# Side-chain substitutions in a minibinder against ScpB

The target is the SMC-Scp complex subunit ScpB from the Patescibacteria group, or possibly one domain of it: MLKSKIEAILFMSGEPVGAARFAKILGVKIGAVESALEELKSDYAGRGIRLIRHNDAWQLGTAPEASDAIESLVKSEFSDELSKAALEVLSIIAYKGPLTRTEIEYIRGVNSSFILRSLLLRGLIERMENPKDARSYLYRVSVDFIKHLGLENIGELPEWESFHKAPVPAPEDEKSIEADAANHNKNPAA

The starting design is a minibinder of 65 residues: MTKKEKTTKQANEIVDEIVNGPGKIDISELHENAKRRAKDDPDLDPKKILAIVFMVMLIRVDERN

The site centres on helical target residues from Lys84 to Lys96, together with Phe145, Leu149, Pro158 and Phe163. The binder lays its third helix across this surface, while the loop after its first helix runs beside target Glu81 and Leu82.

All structures and binding outcomes here are computed, not measured. Each round makes one substitution in the template, the best design so far, and only an improvement is carried forward.

## Round 1. Val19 to Glu

Val19, in the binder's first helix, only grazes target Lys84. Changing it to Glu leaves predicted binding about where it was, and the template stands. Glu19 hydrogen-bonds to Lys84 through its backbone, but the opposite charges form no salt bridge, which may explain the lack of benefit.

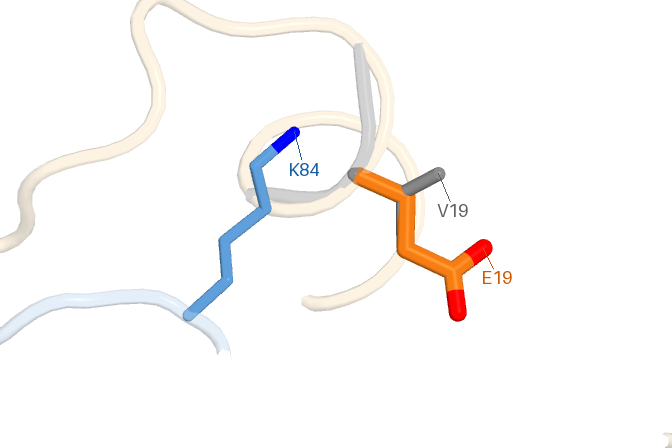
Val19 to Glu beside target Lys84, with the old side chain gray, the new one orange and the target blue. The close-ups each come from a single predicted structure, whose polar contacts are dashed; the discussion ignores those that don't recur across predictions.

## Round 2. Phe54 to Ser

Phe54, in the binder's third helix, sits among target Leu87, Leu90, Ser91, Phe145 and Leu149, and its backbone hydrogen-bonds to Ser91. With Ser here, predicted affinity decreases relative to the template, so Phe stays. The variant cannot be placed reliably on the target. A small polar side chain probably leaves this largely hydrophobic pocket unfilled.

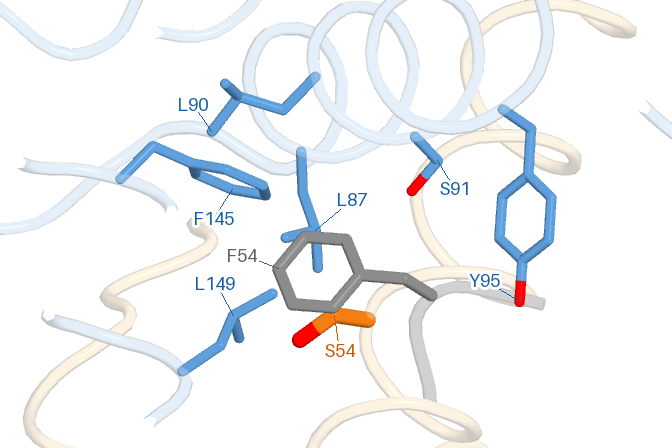
Phe54 to Ser, laid onto the template's pose, with target Leu87, Leu90, Ser91, Tyr95, Phe145 and Leu149.

## Round 3. Leu58 to Phe

One turn along the helix, binder Leu58 touches target Ile92, Tyr95, Lys96 and Phe163. The modelled interaction of the Phe variant gains strength, and it becomes the template. Phe58 keeps those partners and adds Ser91, while binder Val61 now reaches target Ile92. The larger ring plausibly fills the space beside the target's aromatic residues more completely.

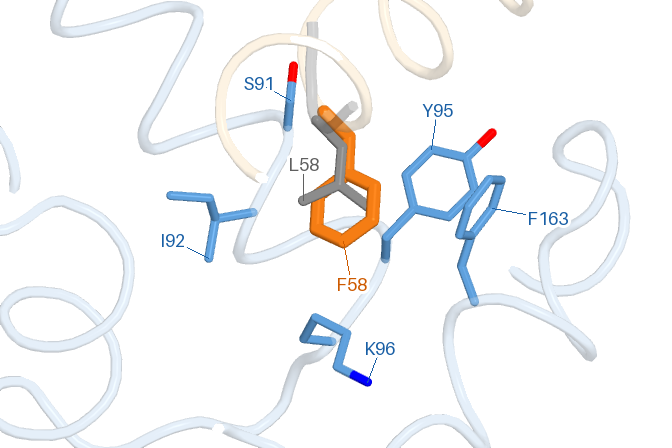
Leu58 to Phe among target Ser91, Ile92, Tyr95, Lys96 and Phe163.

## Round 4. Phe58 to Thr

Thr now replaces the ring that contacts target Ser91, Ile92, Tyr95, Lys96 and Phe163. The substitution pushes predicted binding sharply downward, and Phe58 is retained. No dependable bound arrangement emerges. The order of Phe, then Leu, then Thr suggests that this position rewards hydrophobic bulk.

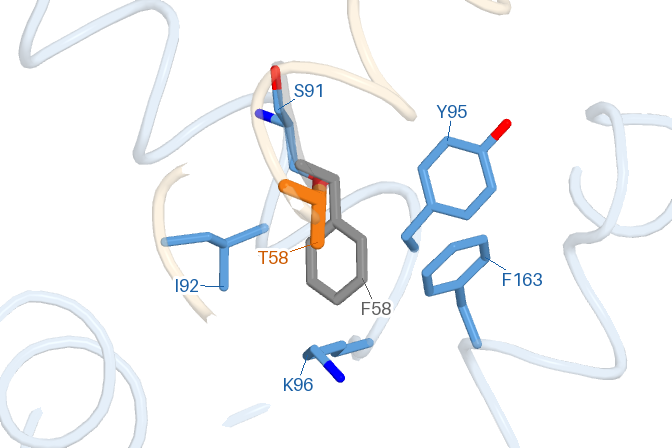
Phe58 to Thr among target Ser91, Ile92, Tyr95, Lys96 and Phe163.

## Round 5. Ile59 to Trp

The neighbouring binder residue, Ile59, rests against target Phe163. With Trp in its place, computed affinity falls far below that of the template, which is kept. The variant's placement is uncertain, but the indole may be too large for the space beside Phe163.

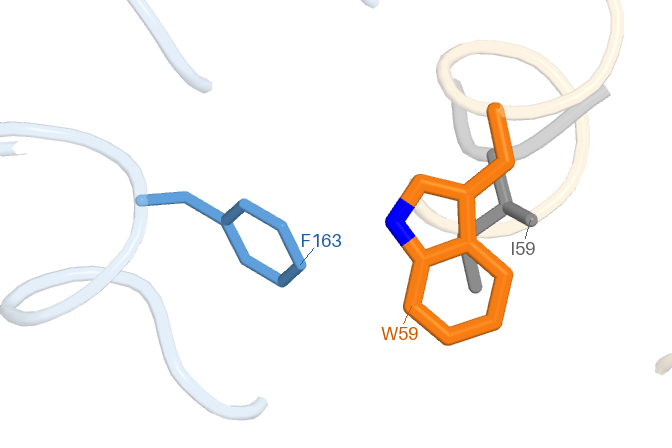
Ile59 to Trp beside target Phe163.

## Round 6. Val61 to Ile

Val61, late in the binder's third helix, contacts target Glu88 and Ile92. The Ile variant roughly keeps the predicted strength of the template and is not adopted. Ile61 meets the same residues, so its extra carbon appears to be accommodated without adding useful packing.

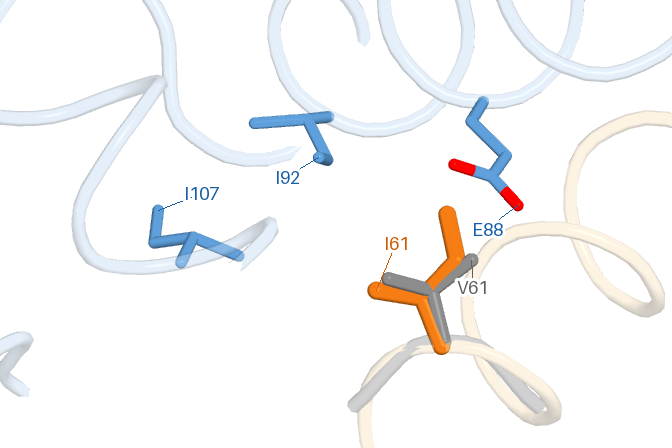
Val61 to Ile near target Glu88, Ile92 and Ile107.

## Round 7. Ile59 to Phe

Binder Ile59, still against target Phe163, is exchanged for an aromatic residue smaller than Trp. This drives predicted binding steeply downward, and Ile remains. The complex is too uncertain to assign contacts, although the result again suggests that a ring fits less well than a compact aliphatic group.

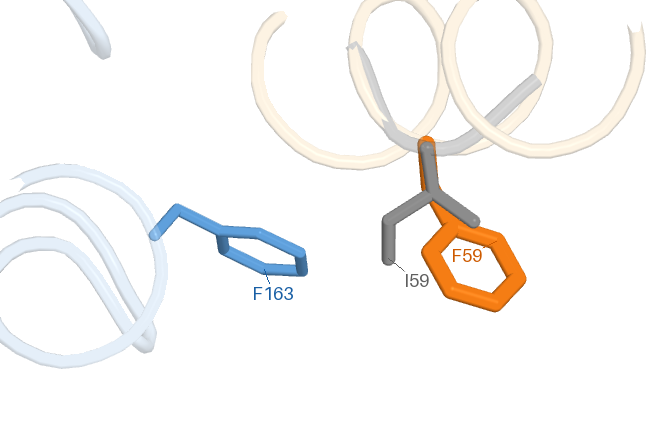
Ile59 to Phe beside target Phe163.

## Round 8. Asp26 to Ser

Asp26, in the loop before the binder's second helix, has no persistent target contact in the current template. With Ser here, predicted affinity increases, and the substitution is carried forward. Ser26 lies against target Asp80, binder Lys24 gains contact with target Leu82, and binder Gly23 regains a backbone hydrogen bond with target Lys84. Removing a negative charge near the acidic Asp80 and Glu81 may let the loop settle, even though binder Glu29 now approaches Glu81.

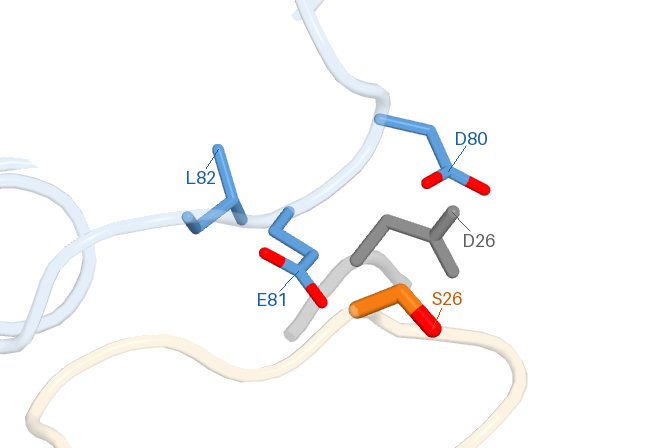
Asp26 to Ser near target Asp80, Glu81 and Leu82.

## Round 9. Leu50 to Val

Leu50, early in the binder's third helix, leans on target Leu149. The Val variant's modelled interaction is stronger, making it the new template. Val50 only brushes Leu149, and the backbone hydrogen bond to target Ser91, by now made by binder Phe58, returns to Phe54. The helix may seat a little differently, but the contacts do not clearly explain the gain.

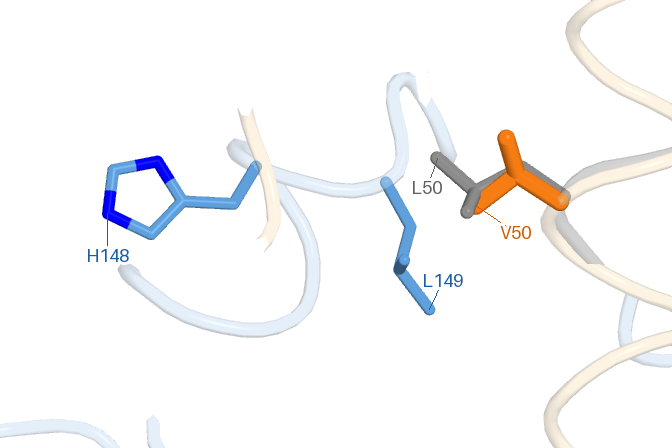
Leu50 to Val near target His148 and Leu149.

## Round 10. His31 to Tyr

His31, in the binder's second helix, hydrogen-bonds to the backbone of target His148 and touches Leu149. Substituting Tyr moves predicted binding downward, so His is kept. Tyr31 finds no lasting partner, and binder Ile27 loses contact with target Phe145. The longer side chain probably cannot reproduce the imidazole's hydrogen-bond geometry.

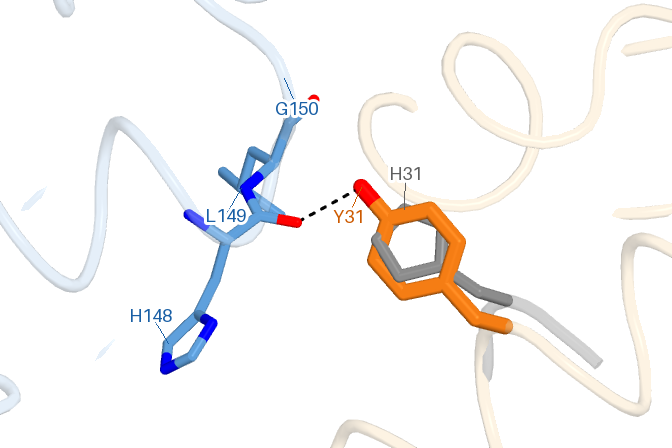
His31 to Tyr near target His148, Leu149 and Gly150.

## Round 11. Asn65 to Gln

The binder's C-terminal Asn65 hydrogen-bonds to the backbone of target Ile107 and Arg108. With Gln, expected affinity approximately matches that of the template, which is unchanged. Gln65 bonds to the backbone of Tyr106 and Ile107 and rests against Ile107, apparently trading one polar arrangement for a comparable one.

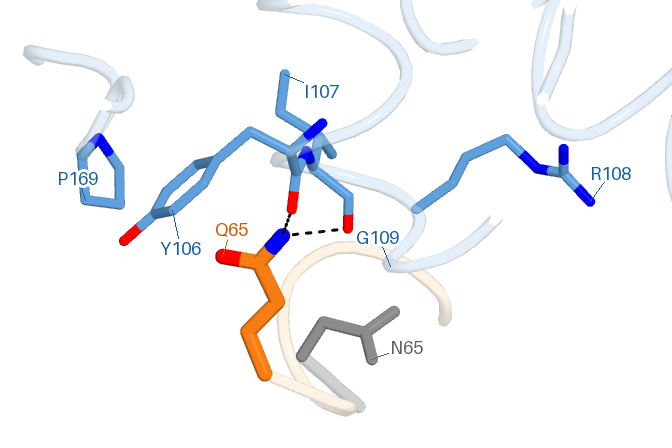
Asn65 to Gln near target Tyr106, Ile107, Arg108, Gly109 and Pro169.

## Round 12. Met57 to Arg

Met57, in the binder's third helix, lies across target Leu87 and Glu88. The Arg variant's predicted interaction is much weaker than the template's, and Met stays. No reliable binding mode is found. Although Arg could in principle pair with Glu88, placing a charge against Leu87 may cost more than that pairing returns.

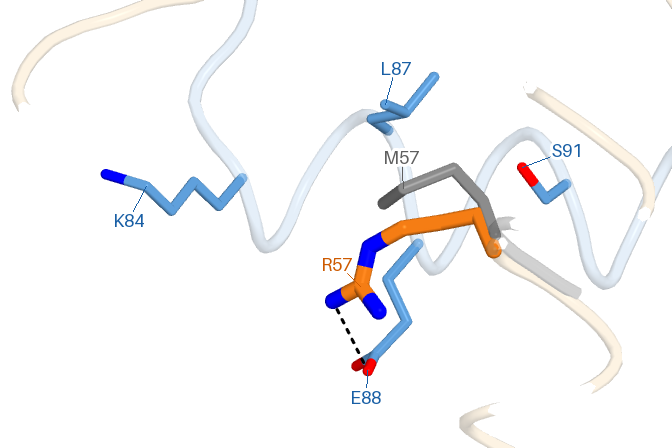
Met57 to Arg near target Lys84, Leu87, Glu88 and Ser91.

## Round 13. Met57 to Leu

Leu next replaces the same methionine over target Leu87 and Glu88. Computed binding hardly moves, and the template stands. Leu57 keeps the Leu87 contact but not Glu88, and the backbone hydrogen bond to target Ser91 shifts from binder Phe54 to Phe58. Nonpolar cover for Leu87 seems to be the main requirement.

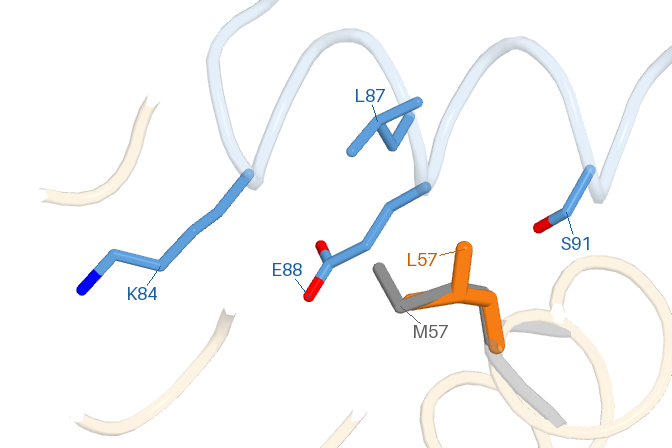
Met57 to Leu near target Lys84, Leu87, Glu88 and Ser91.

## Round 14. Met57 to Glu

Here an acidic side chain takes the place of binder Met57 against target Leu87 and Glu88. Predicted affinity decreases greatly, and the variant is set aside. Glu57 touches both residues and Ser91, bringing its charge close to that of Glu88. Elsewhere, binder Val15, Ile27 and Val50 gain hydrophobic contacts, while the loop loses its Gly23 hydrogen bond and the contact of Lys24 with target Leu82. Repulsion probably contributes, but the Arg result suggests that either charge is unwelcome.

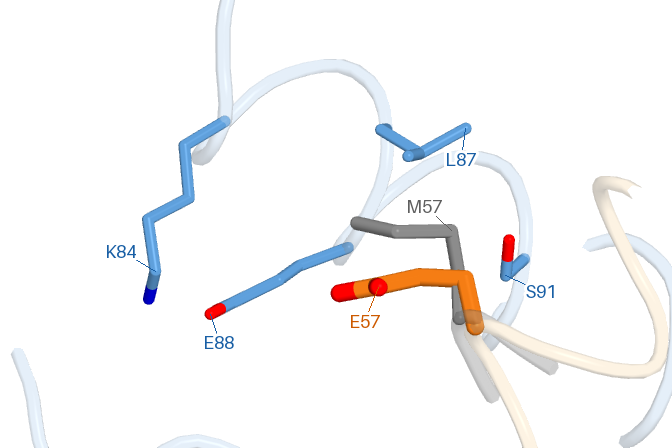
Met57 to Glu near target Lys84, Leu87, Glu88 and Ser91.

## Round 15. Met55 to Ile

Met55, in the binder's third helix, reaches among target Tyr95, Pro158, Glu159 and Phe163. The Ile variant loses a great deal of modelled strength, so Met is retained. Ile55 has the same partners, although binder Val61 loses target Ile92. These contacts scarcely explain so large a drop; a β-branched residue may fit less well than flexible Met.

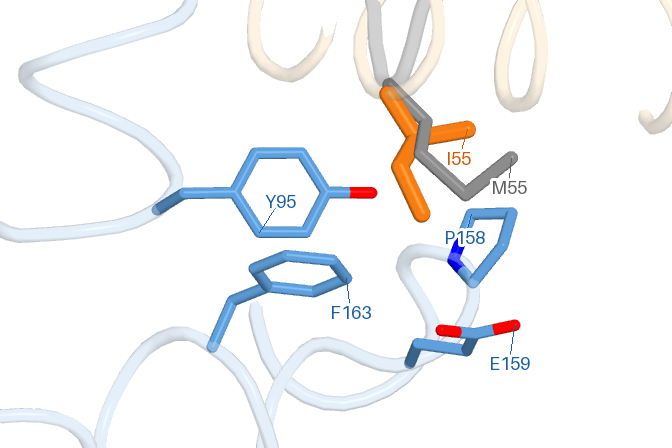
Met55 to Ile among target Tyr95, Pro158, Glu159 and Phe163.

## Round 16. Ile59 to Phe

Phe again replaces binder Ile59 against target Phe163, now in a template carrying Ser26 and Val50. The substitution lowers predicted binding and is not kept. The loss is smaller than in round 7, and this time Phe59 is placed in contact with Phe163. Touching that residue is apparently not enough, and shape probably matters.

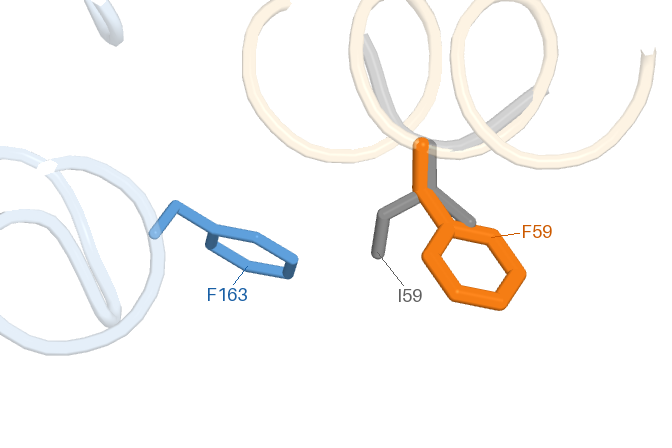
Ile59 to Phe next to target Phe163.

## Round 17. Ile52 to Ala

Ile52, in the binder's third helix, contacts target Pro158. With Ala here, predicted affinity increases, and the variant becomes the template. Ala52 only skims Pro158, and binder Lys47 gains contact with target Gly150. Binder Ile18, Lys24 and Ile27 lose contacts with target Leu87, Leu82 and Phe145, respectively. The contacts alone do not account for the gain, though Ala's small size and high helix propensity may help.

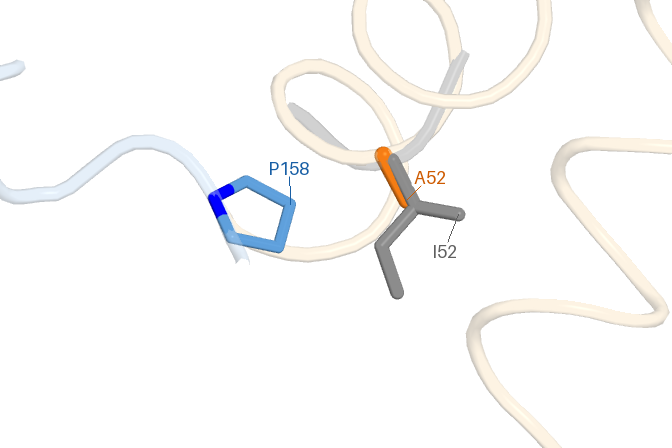
Ile52 to Ala beside target Pro158.

## The final design and the preferences of the site

The best design of the series has this sequence: MTKKEKTTKQANEIVDEIVNGPGKISISELHENAKRRAKDDPDLDPKKIVAAVFMVMFIRVDERN

It carries Asp26 to Ser, Leu50 to Val, Ile52 to Ala and Leu58 to Phe. Its interface is modelled with confidence, and its predicted binding is far better than that of the starting design.

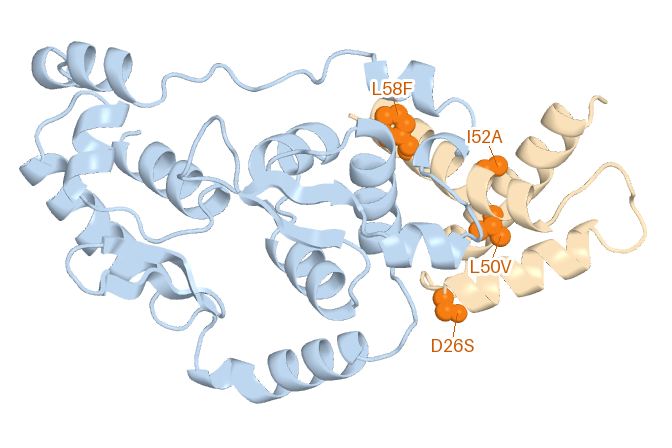
The final complex, with the target pale blue, the binder pale orange and the side chains that differ from the start as orange spheres.

The predictions favor a hydrophobic face on the binder's third helix, shaped position by position. Phe54 occupies the pocket around target Leu90 and Phe145, and Phe58 lies against target Tyr95 and Phe163. Nearby, binder position 55 prefers flexible Met to Ile, position 57 accepts Met or Leu, and position 59 prefers Ile to an aromatic ring. The smaller Val50 and Ala52 are favored earlier in the helix, while positions 61 and 65 tolerate conservative changes.

Outside that helix, the predictions favor His31 for its hydrogen bond to the target backbone, and a small neutral residue at position 26, beside the target's acidic loop. They disfavor small polar residues at binder positions 54 and 58, either charge at 57, Ile at 55, aromatic bulk at 59 and Tyr at 31.